# Binder design against a DUF6878 family protein

The target is a DUF6878 family protein from Roseobacteraceae.

Target sequence: MTSERHQRQPKGEVKATGTTEVIIPKAPDWAKINARWEAEREKTRERLRVVRAELLAALRALGVQEIEGQYDGYADSGNVQGIAVTPVGVTLGGLENRLEDFIWGMAHDLHPGFEINDGGEGALIWNVVEDRIDVAHAELYTARNEYSHEDI

Starting binder sequence: SNSRELFSLIEQLNRLRRDVESRRATDEDISRVAALAKRALSRSSDKERSDELRNAFLYLRAQFLEQKRQ

In silico complex, binder last:
């Protein structure tokens, strides 16, 4: 004739110290986190493949043979600086924004977070005739030469 | 847009993890990832996933602070 109720355990553990209560977060399951995000990244790649096919058809209809998009990423954001079109004189007919977003999306998928640290830059070259994309990418870093001057 | 921010956060968390585990993380590293986490997770609609990533950052920060006390 006895029943017990079990309380739900709180998230995190409390570690009491002399003057301050410290809550220690639980150890993450990094394998689960990374596997989930790799799966999400693959969904992004599939969406990019669909956009690529749509853009390719549109570019071919306009007579485009090649495009080059230059991009950079700094200060937690990014930009496509411009799109060069081959042959000269062929216009993009309003595709510029879609192409810029596609170029940025491709670069960011290859190098997630390149815009966060010291930044990065690169170029995407799309041979429209052969449907071949090449990316040249650089992540930047800061090096320091340190000097000191005392009692000047 | 937000999914790109979350991918950036995951990459930065993995970098921070390696730097904390090798005892090479700095206060600047912690501050940078904290700012990114605050921005990315405040925009996310997936609460369970957001809580998971927030816990991961807080765990790494706790490890970093313990290293500094030593």
């Amino acid at each position: 004739m006895t029943s017990e109720r079990h309380q739900r355990q709180p998230k995190g553990e409390v570690k009491a110290t002399g003057t301050t209560e410290v809550i220690i977060p639980k150890a993450p399951d990094w394998a689960k986190i990374n596997a989930r995000w790799e799966a999400e990244r693959e969904k992004t790649r599939e969406r990019l493949r669909v956009v690529r096919a749509e853009l390719l058809a549109a570019l071919r209809a306009l007579g485009v043979q090649e495009i080059e998009g230059q991009y950079d990423g700094y200060a937690d954001s990014g930009n496509v600086q411009g799109i060069a079109v081959t042959p000269v004189g062929v216009t993009l007919g309003g595709l510029e924004n879609r192409l810029e977003d596609f170029i940025w999306g491709m670069a960011h998928d290859l190098h997630p977070g390149f815009e966060i640290n010291d930044g990065g830059e690169g170029a995407l070259i799309w041979n429209v005739v052969e449907d071949r994309i090449d990316v040249a990418h650089a992540e930047l870093y800061t090096a320091r030469n340190e000097y000191s001057h005392e009692d000047i | 847009s937000n999914s790109r921010e979350l991918f950036s956060l995951i990459e930065q968390l993995n970098r921070l993890r390696r730097d904390v585990e090798s005892r090479r993380a700095t206060d600047e590293d912690i501050s940078r990832v904290a700012a990114l986490a605050k921005r990315a997770l405040s925009r996310s609609s997936d609460k369970e996933r957001s809580d998971e990533l927030r816990n991961a950052f807080l765990y790494l920060r706790a490890q970093f602070l313990e290293q500094k006390r030593q």

All structures and binding outcomes here are computed predictions, and none comes from an experiment.

## 1. Positions 7, 11 and 15

Suppose the starting binder, the current lead, gets leucine in place of Phe7, valine in place of Glu11 and glutamate in place of Arg15. Is that a predicted upgrade?

Result: No, a downgrade. On helix 1, Leu7 keeps phenylalanine's neighbors and Val11 adds contact with target Trp37. Glu15 hydrogen-bonds to target Asn117 but forfeits the salt bridge to target Glu139, so the charge reversal may contribute.

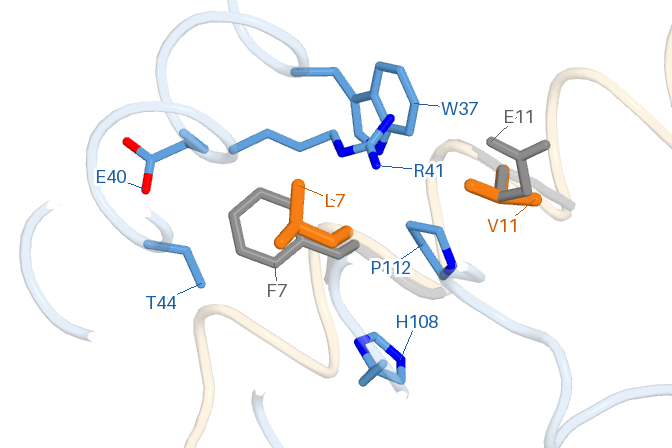
Leu7 and Val11 near target Trp37 and Pro112, with old side chains gray, new ones orange and target residues blue. Each close-up shows one of several predicted models, with close polar atoms joined by dashes; the text counts only contacts that most of the models share.

## 2. Positions 8, 58 and 59

Does a variant with glycine in place of Ser8, lysine in place of Leu58 and leucine in place of Tyr59 outperform the current lead in predicted binding?

Result: No, it underperforms badly. Glycine has no hydroxyl, and serine's hydrogen bonds to target His108, Glu115 and the Gly113 backbone vanish. On helix 3, both edited residues lose touch with target Pro25. Either site could explain the drop.

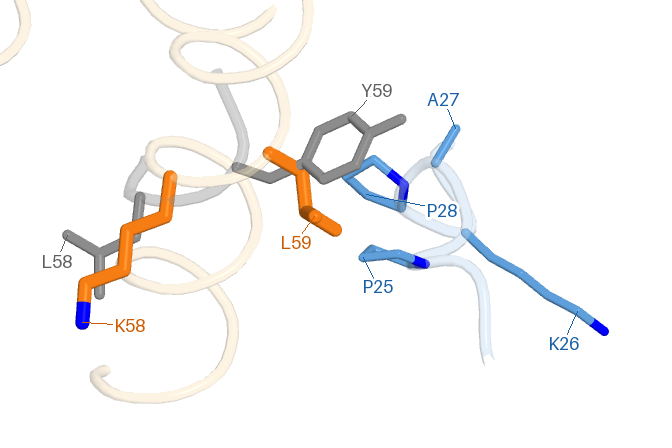
Lys58 and Leu59 beside target Pro25 through Pro28.

## 3. Positions 15, 36 and 56

Is modelled binding better or worse with lysine in place of Arg15, histidine in place of Leu36 and leucine in place of Ala56?

Result: Neither, so the lead stays. Lys15 loses the bridge to target Glu139, His36 still meets target Ile116, and Leu56 adds contact with target Ile33. Gains and losses may cancel.

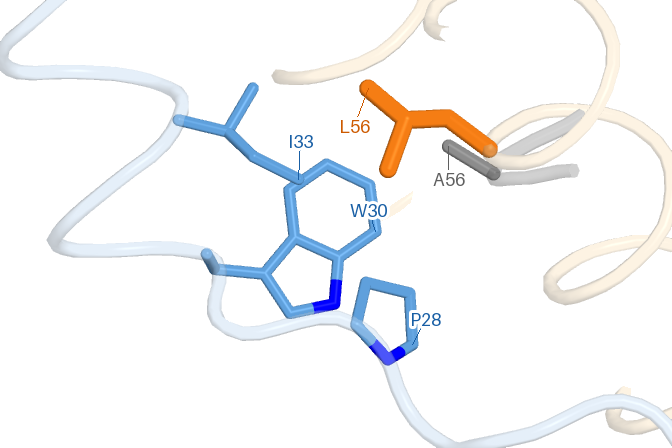
Leu56 with target Pro28, Trp30 and Ile33.

## 4. Positions 11, 49 and 59

Suppose the binder takes valine in place of Glu11, leucine in place of Arg49 and phenylalanine in place of Tyr59. Would predicted binding improve?

Result: No, it declines. Leu49 removes a positive charge beside target Arg36 but also the salt bridge to target Glu40. Phe59 preserves tyrosine's contacts. Val11 again reaches target Trp37, and its recurrence in a weaker variant makes it a suspect.

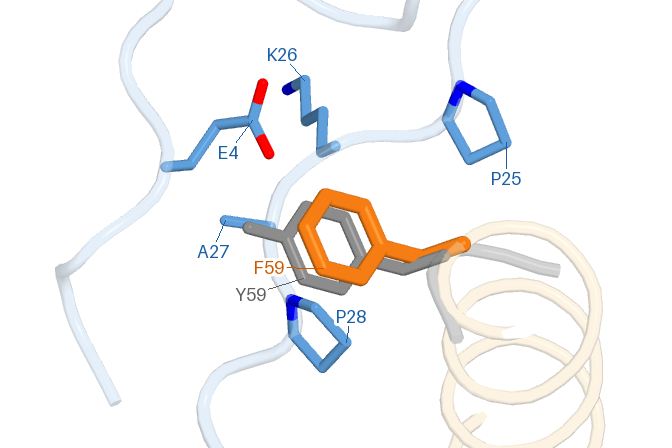
Phe59 alongside target Pro25 through Pro28.

## 5. Positions 7, 52 and 58

Is a variant with glutamine in place of Phe7, tryptophan in place of Glu52 and glutamate in place of Leu58 predicted to beat the current lead?

Result: No, it falls behind. Gln7 trades packing against target Trp37, Glu40 and Arg41 for a hydrogen bond to target Thr44, suggesting this patch prefers a nonpolar partner. Trp52 leaves target Ile33 for other neighbors, while Glu58 sets a charge against nonpolar target Pro25.

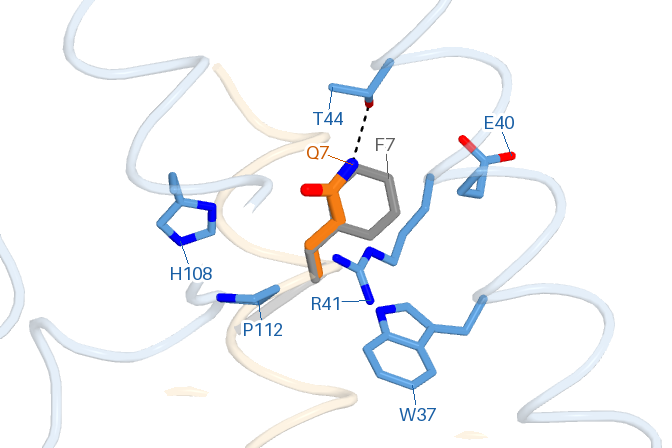
Gln7 among target Trp37, Glu40, Arg41 and Thr44.

## 6. Positions 12, 13 and 17

Do glutamate in place of Gln12, phenylalanine in place of Leu13 and histidine in place of Arg17 leave predicted binding better or worse?

Result: Worse. Phe13 and His17 still touch target Trp30, and Glu12 gains a hydrogen bond to target Asn117. Binder Arg15 loses its salt bridge, but the contacts offer no clear explanation.

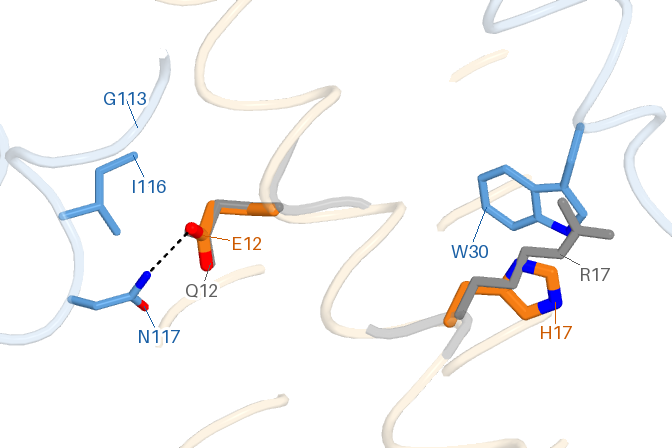
Glu12 and His17 with target Trp30, Ile116 and Asn117.

## 7. Positions 4, 10 and 36

Suppose we put glutamate in place of Arg4, valine in place of Ile10 and phenylalanine in place of Leu36. Is that a computed upgrade?

Result: Yes, and this variant becomes the current lead. Glu4 gives up a salt bridge to target Asp101 but hydrogen-bonds to target Trp104, whose ring NH suits a carboxylate. Val10 touches target Ile33 as well as Trp37. On helix 2, the broader Phe36 spans target Ile116 and Asp76. Any of these may help.

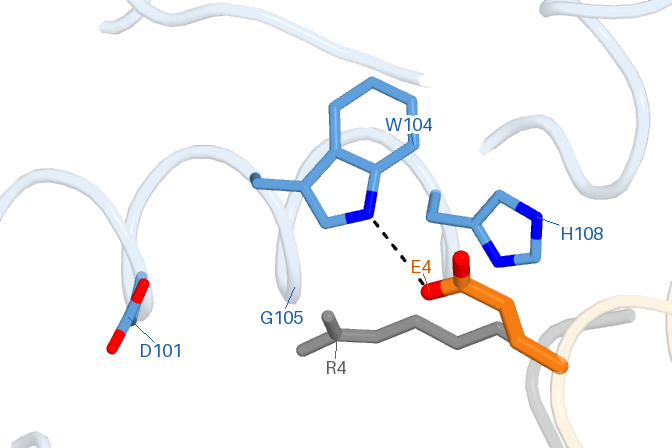
Glu4 near target Asp101, Trp104 and His108.

## 8. Positions 28, 48 and 56

Does modelled binding surpass the current lead's with glutamine in place of Glu28, histidine in place of Glu48 and arginine in place of Ala56?

Result: No, it falls short. Position 28 has little contact either way, but His48 loses a salt bridge to target Lys32. Arg56 hydrogen-bonds to target Asn34, yet the binder shifts, perhaps to accommodate a long, charged side chain beside target Pro28 and Trp30.

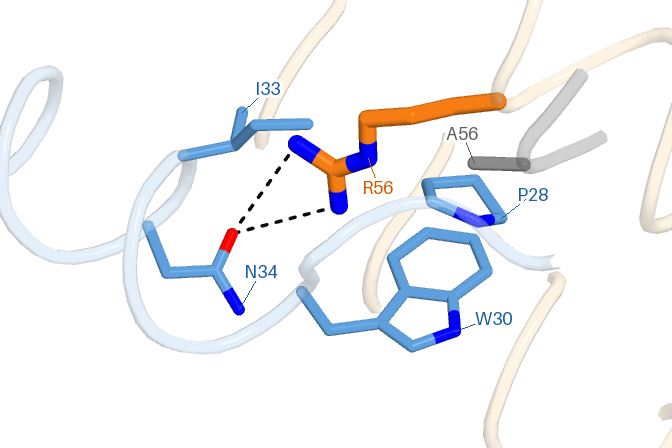
Arg56 with target Pro28, Trp30, Ile33 and Asn34.

## 9. Positions 12, 39 and 49

Is expected binding better or worse with alanine in place of Gln12, lysine in place of Arg39 and phenylalanine in place of Arg49?

Result: Worse. Ala12 cannot hydrogen-bond to target Asn117, and Lys39 only grazes target Asp76, arginine's former salt-bridge partner. Phe49 gains contact with target Ile33 but loses the bridge to target Glu40. The binder also moves, and the polar losses may add up.

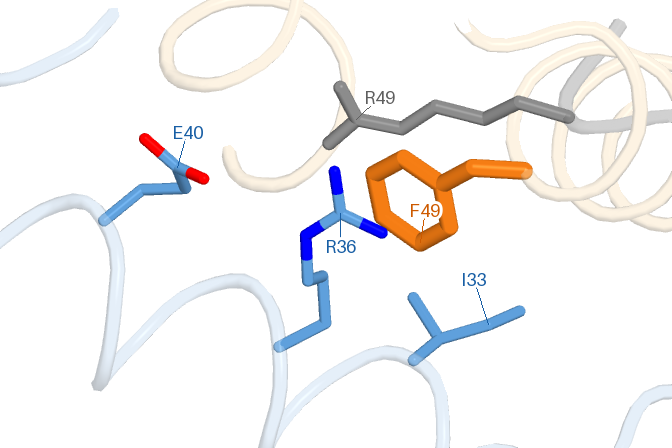
Phe49 near target Ile33, Arg36 and Glu40.

## 10. Positions 4, 11 and 36

Suppose the lead gets glutamine in place of Glu4, valine in place of Glu11 and glutamine in place of Phe36. Would that be a predicted step up?

Result: No, a step down. Gln4 retains the hydrogen bond to target Trp104, while Gln36 loses contact with target Asp76. Val11 again touches target Trp37 without evident benefit, possibly because a β-branched residue sits poorly at this point in the helix.

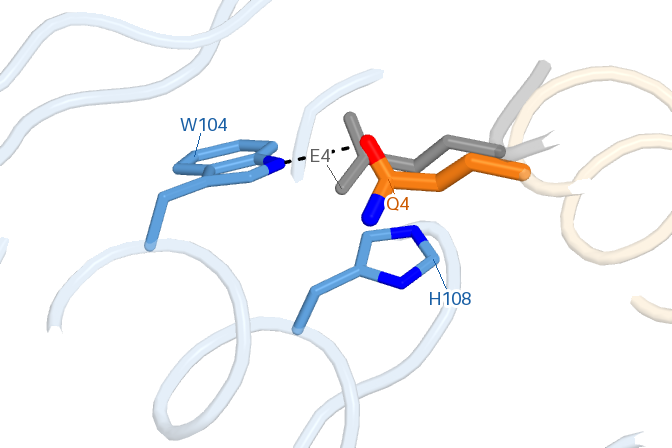
Gln4 beside target Trp104 and His108.

## 11. Positions 3, 7 and 49

Does a variant with glutamine in place of Ser3, leucine in place of Phe7 and tyrosine in place of Arg49 outperform the current lead in the prediction?

Result: Yes, and it takes over as lead. Gln3 reaches farther than serine, hydrogen-bonding to the side chain and backbone of target Glu40. Leu7 keeps most of phenylalanine's packing. Tyr49 sacrifices the Glu40 bridge but lies against target Arg36 without charge repulsion. Leu7 also appears in the weaker variant 1, so its own contribution is uncertain.

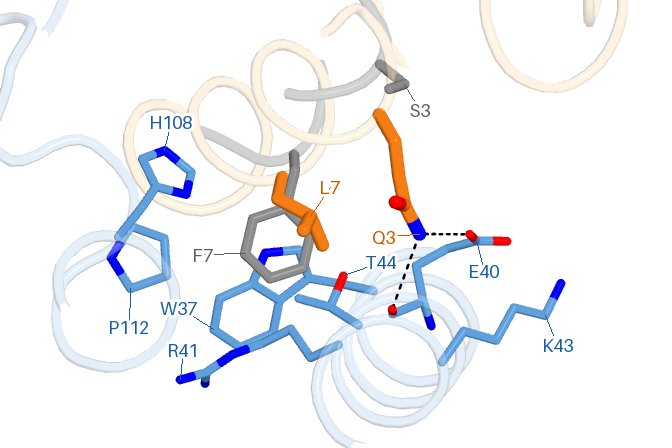
Gln3 and Leu7 with target Trp37, Glu40 and Arg41.

## 12. Positions 14, 39 and 58

Do alanine in place of Asn14, glutamine in place of Arg39 and tyrosine in place of Leu58 make computed binding better or worse?

Result: Neither, and the lead is unchanged. The hydrogen bond to target Asn34 and salt bridge to target Asp76 disappear, while Tyr58 touches target Pro10 as well as Pro25. Either those polar links matter little or the ring compensates.

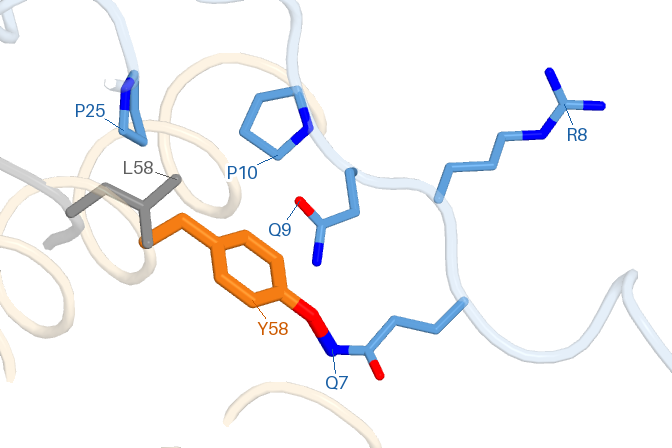
Tyr58 near target Pro10 and Pro25.

## 13. Positions 4, 8 and 49

Suppose the binder has glutamine in place of Glu4, glycine in place of Ser8 and histidine in place of Tyr49. Is an upgrade predicted?

Result: No, a large downgrade. Gln4 keeps its partners and His49 adds a hydrogen bond to target Arg36. Gly8, however, again loses serine's hydrogen bonds, and the binder shifts. Glycine also tends to destabilize helices, making it the likeliest cause.

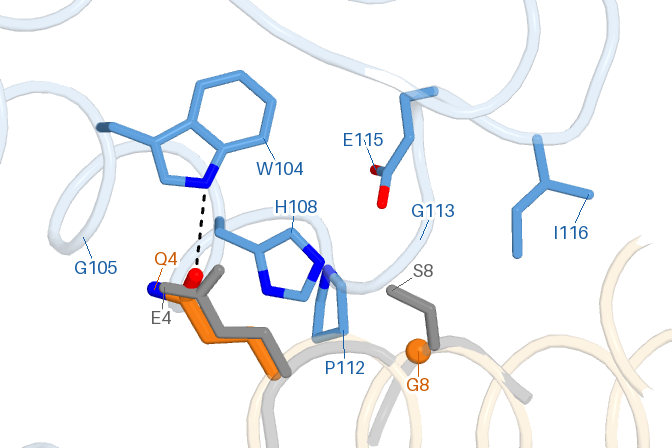
Gln4 and Gly8 with target Trp104, His108, Gly113 and Glu115.

## 14. Positions 8, 12 and 17

Does predicted binding exceed the current lead's with threonine in place of Ser8, methionine in place of Gln12 and isoleucine in place of Arg17?

Result: No, it is weaker. Thr8 keeps the hydrogen bonds to target His108 and Glu115 but not to the Gly113 backbone, so its extra methyl may be awkward. Met12 and Ile17 keep their contacts, though binder Arg32 and Phe36 lose hold of target Ile116.

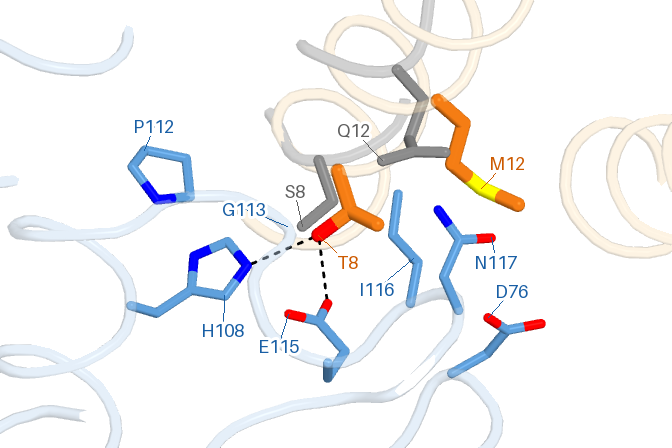
Thr8 and Met12 near target His108, Gly113, Glu115 and Ile116.

## 15. Positions 11, 12 and 49

Is modelled binding better or worse with alanine in place of Glu11, serine in place of Gln12 and phenylalanine in place of Tyr49?

Result: About equal, so the lead stands. Ala11 still meets target Pro112, Ser12 only brushes target Ile116, and Phe49 contacts target Ile33 and Arg36. Neither the charge at 11 nor the hydroxyl at 49 appears essential.

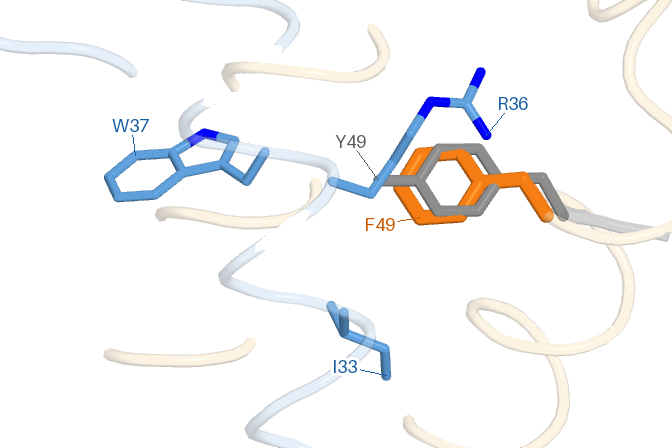
Phe49 with target Ile33, Arg36 and Trp37.

## 16. Positions 12, 17 and 49

Suppose we use phenylalanine in place of Gln12, tyrosine in place of Arg17 and alanine in place of Tyr49. Would expected binding improve?

Result: No, it worsens. Phe12 meets target Ile116 and Asn117, and Tyr17 stays on target Trp30. Ala49 is too short to cover target Arg36, a plausible cost, and binder Leu7 and Val10 also lose contacts.

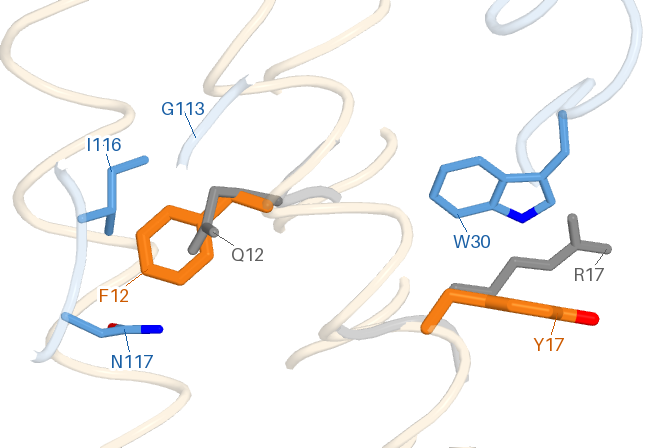
Phe12 and Tyr17 near target Trp30, Ile116 and Asn117.

## 17. Positions 12, 52 and 55

Is a variant with arginine in place of Gln12, serine in place of Glu52 and histidine in place of Asn55 predicted to outdo the current lead?

Result: No, it trails by far. Arg12 gains a salt bridge to target Asp76, and His55 adds contact with target Pro25 and Pro28. But Ser52 loses the bridge to target Lys32, and the binder shifts, with its Glu4 leaving target Trp104 and His108. The new contacts may come at the expense of the overall fit.

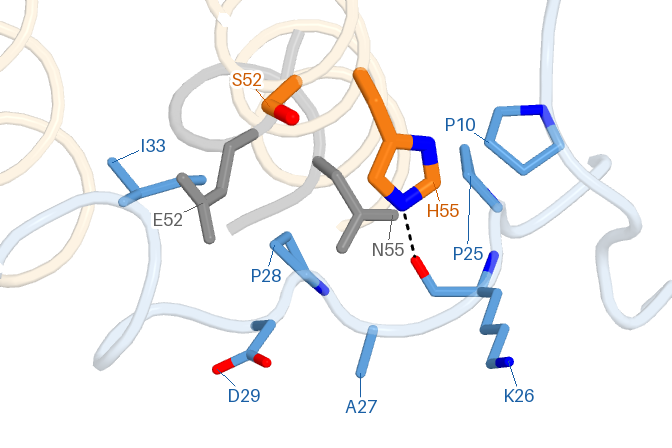
Ser52 and His55 with target Pro25, Lys26, Pro28 and Ile33.

## 18. Positions 4, 8 and 17

Do lysine in place of Glu4, glycine in place of Ser8 and tyrosine in place of Arg17 leave predicted binding better or worse?

Result: Much worse. Lys4 loses the hydrogen bond to target Trp104 and brings a like charge near target Arg47. Tyr17 still meets target Trp30, but Gly8 lacks serine's hydrogen bonds and the binder moves. Every Gly8 variant drops sharply, strongly implicating that edit.

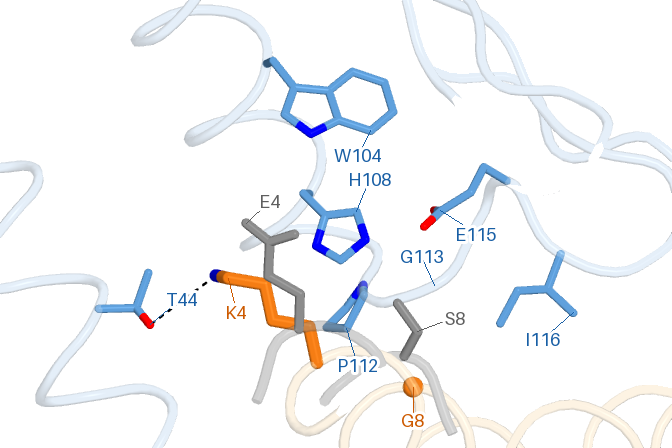
Lys4 and Gly8 near target Trp104, His108 and Pro112.

## What this target wants from a binder

The best design is variant 11, which carries Gln3, Glu4, Leu7, Val10, Phe36 and Tyr49. It is predicted to bind better than the starting binder, with a confidently modelled interface.

Final binder sequence: SNQEELLSLVEQLNRLRRDVESRRATDEDISRVAAFAKRALSRSSDKEYSDELRNAFLYLRAQFLEQKRQ

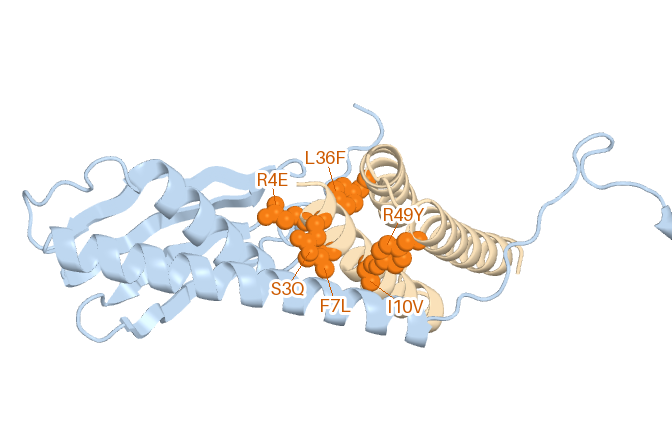
The final complex, with the target pale blue, the binder pale orange and side chains that differ from the start as orange spheres.

No edit is tested alone, so these preferences are inferences. The predictions most clearly favor serine at binder position 8, hydrogen-bonded to target His108, Gly113 and Glu115. Elsewhere on helix 1, they favor the hydrogen-bonding Gln3 and Glu4 facing target Glu40 and Trp104, and nonpolar residues at 7 and 10 against target Trp37. Arg17 beside target Trp30 seems worth keeping, since every variant replacing it fares worse.

On helix 2, they favor phenylalanine at 36 over target Ile116. On helix 3, they favor an aromatic ring at 49 against target Arg36, glutamates at 48 and 52 for target Lys32, and a ring at 59 along target Pro25 through Pro28.

The predictions argue against glycine at 8 above all, and more tentatively against valine at 11, glutamine at 7, lysine at 4 and arginine at 56. They also disfavor adding contacts at the price of displacing the binder, as every variant that shifts it is predicted to bind worse.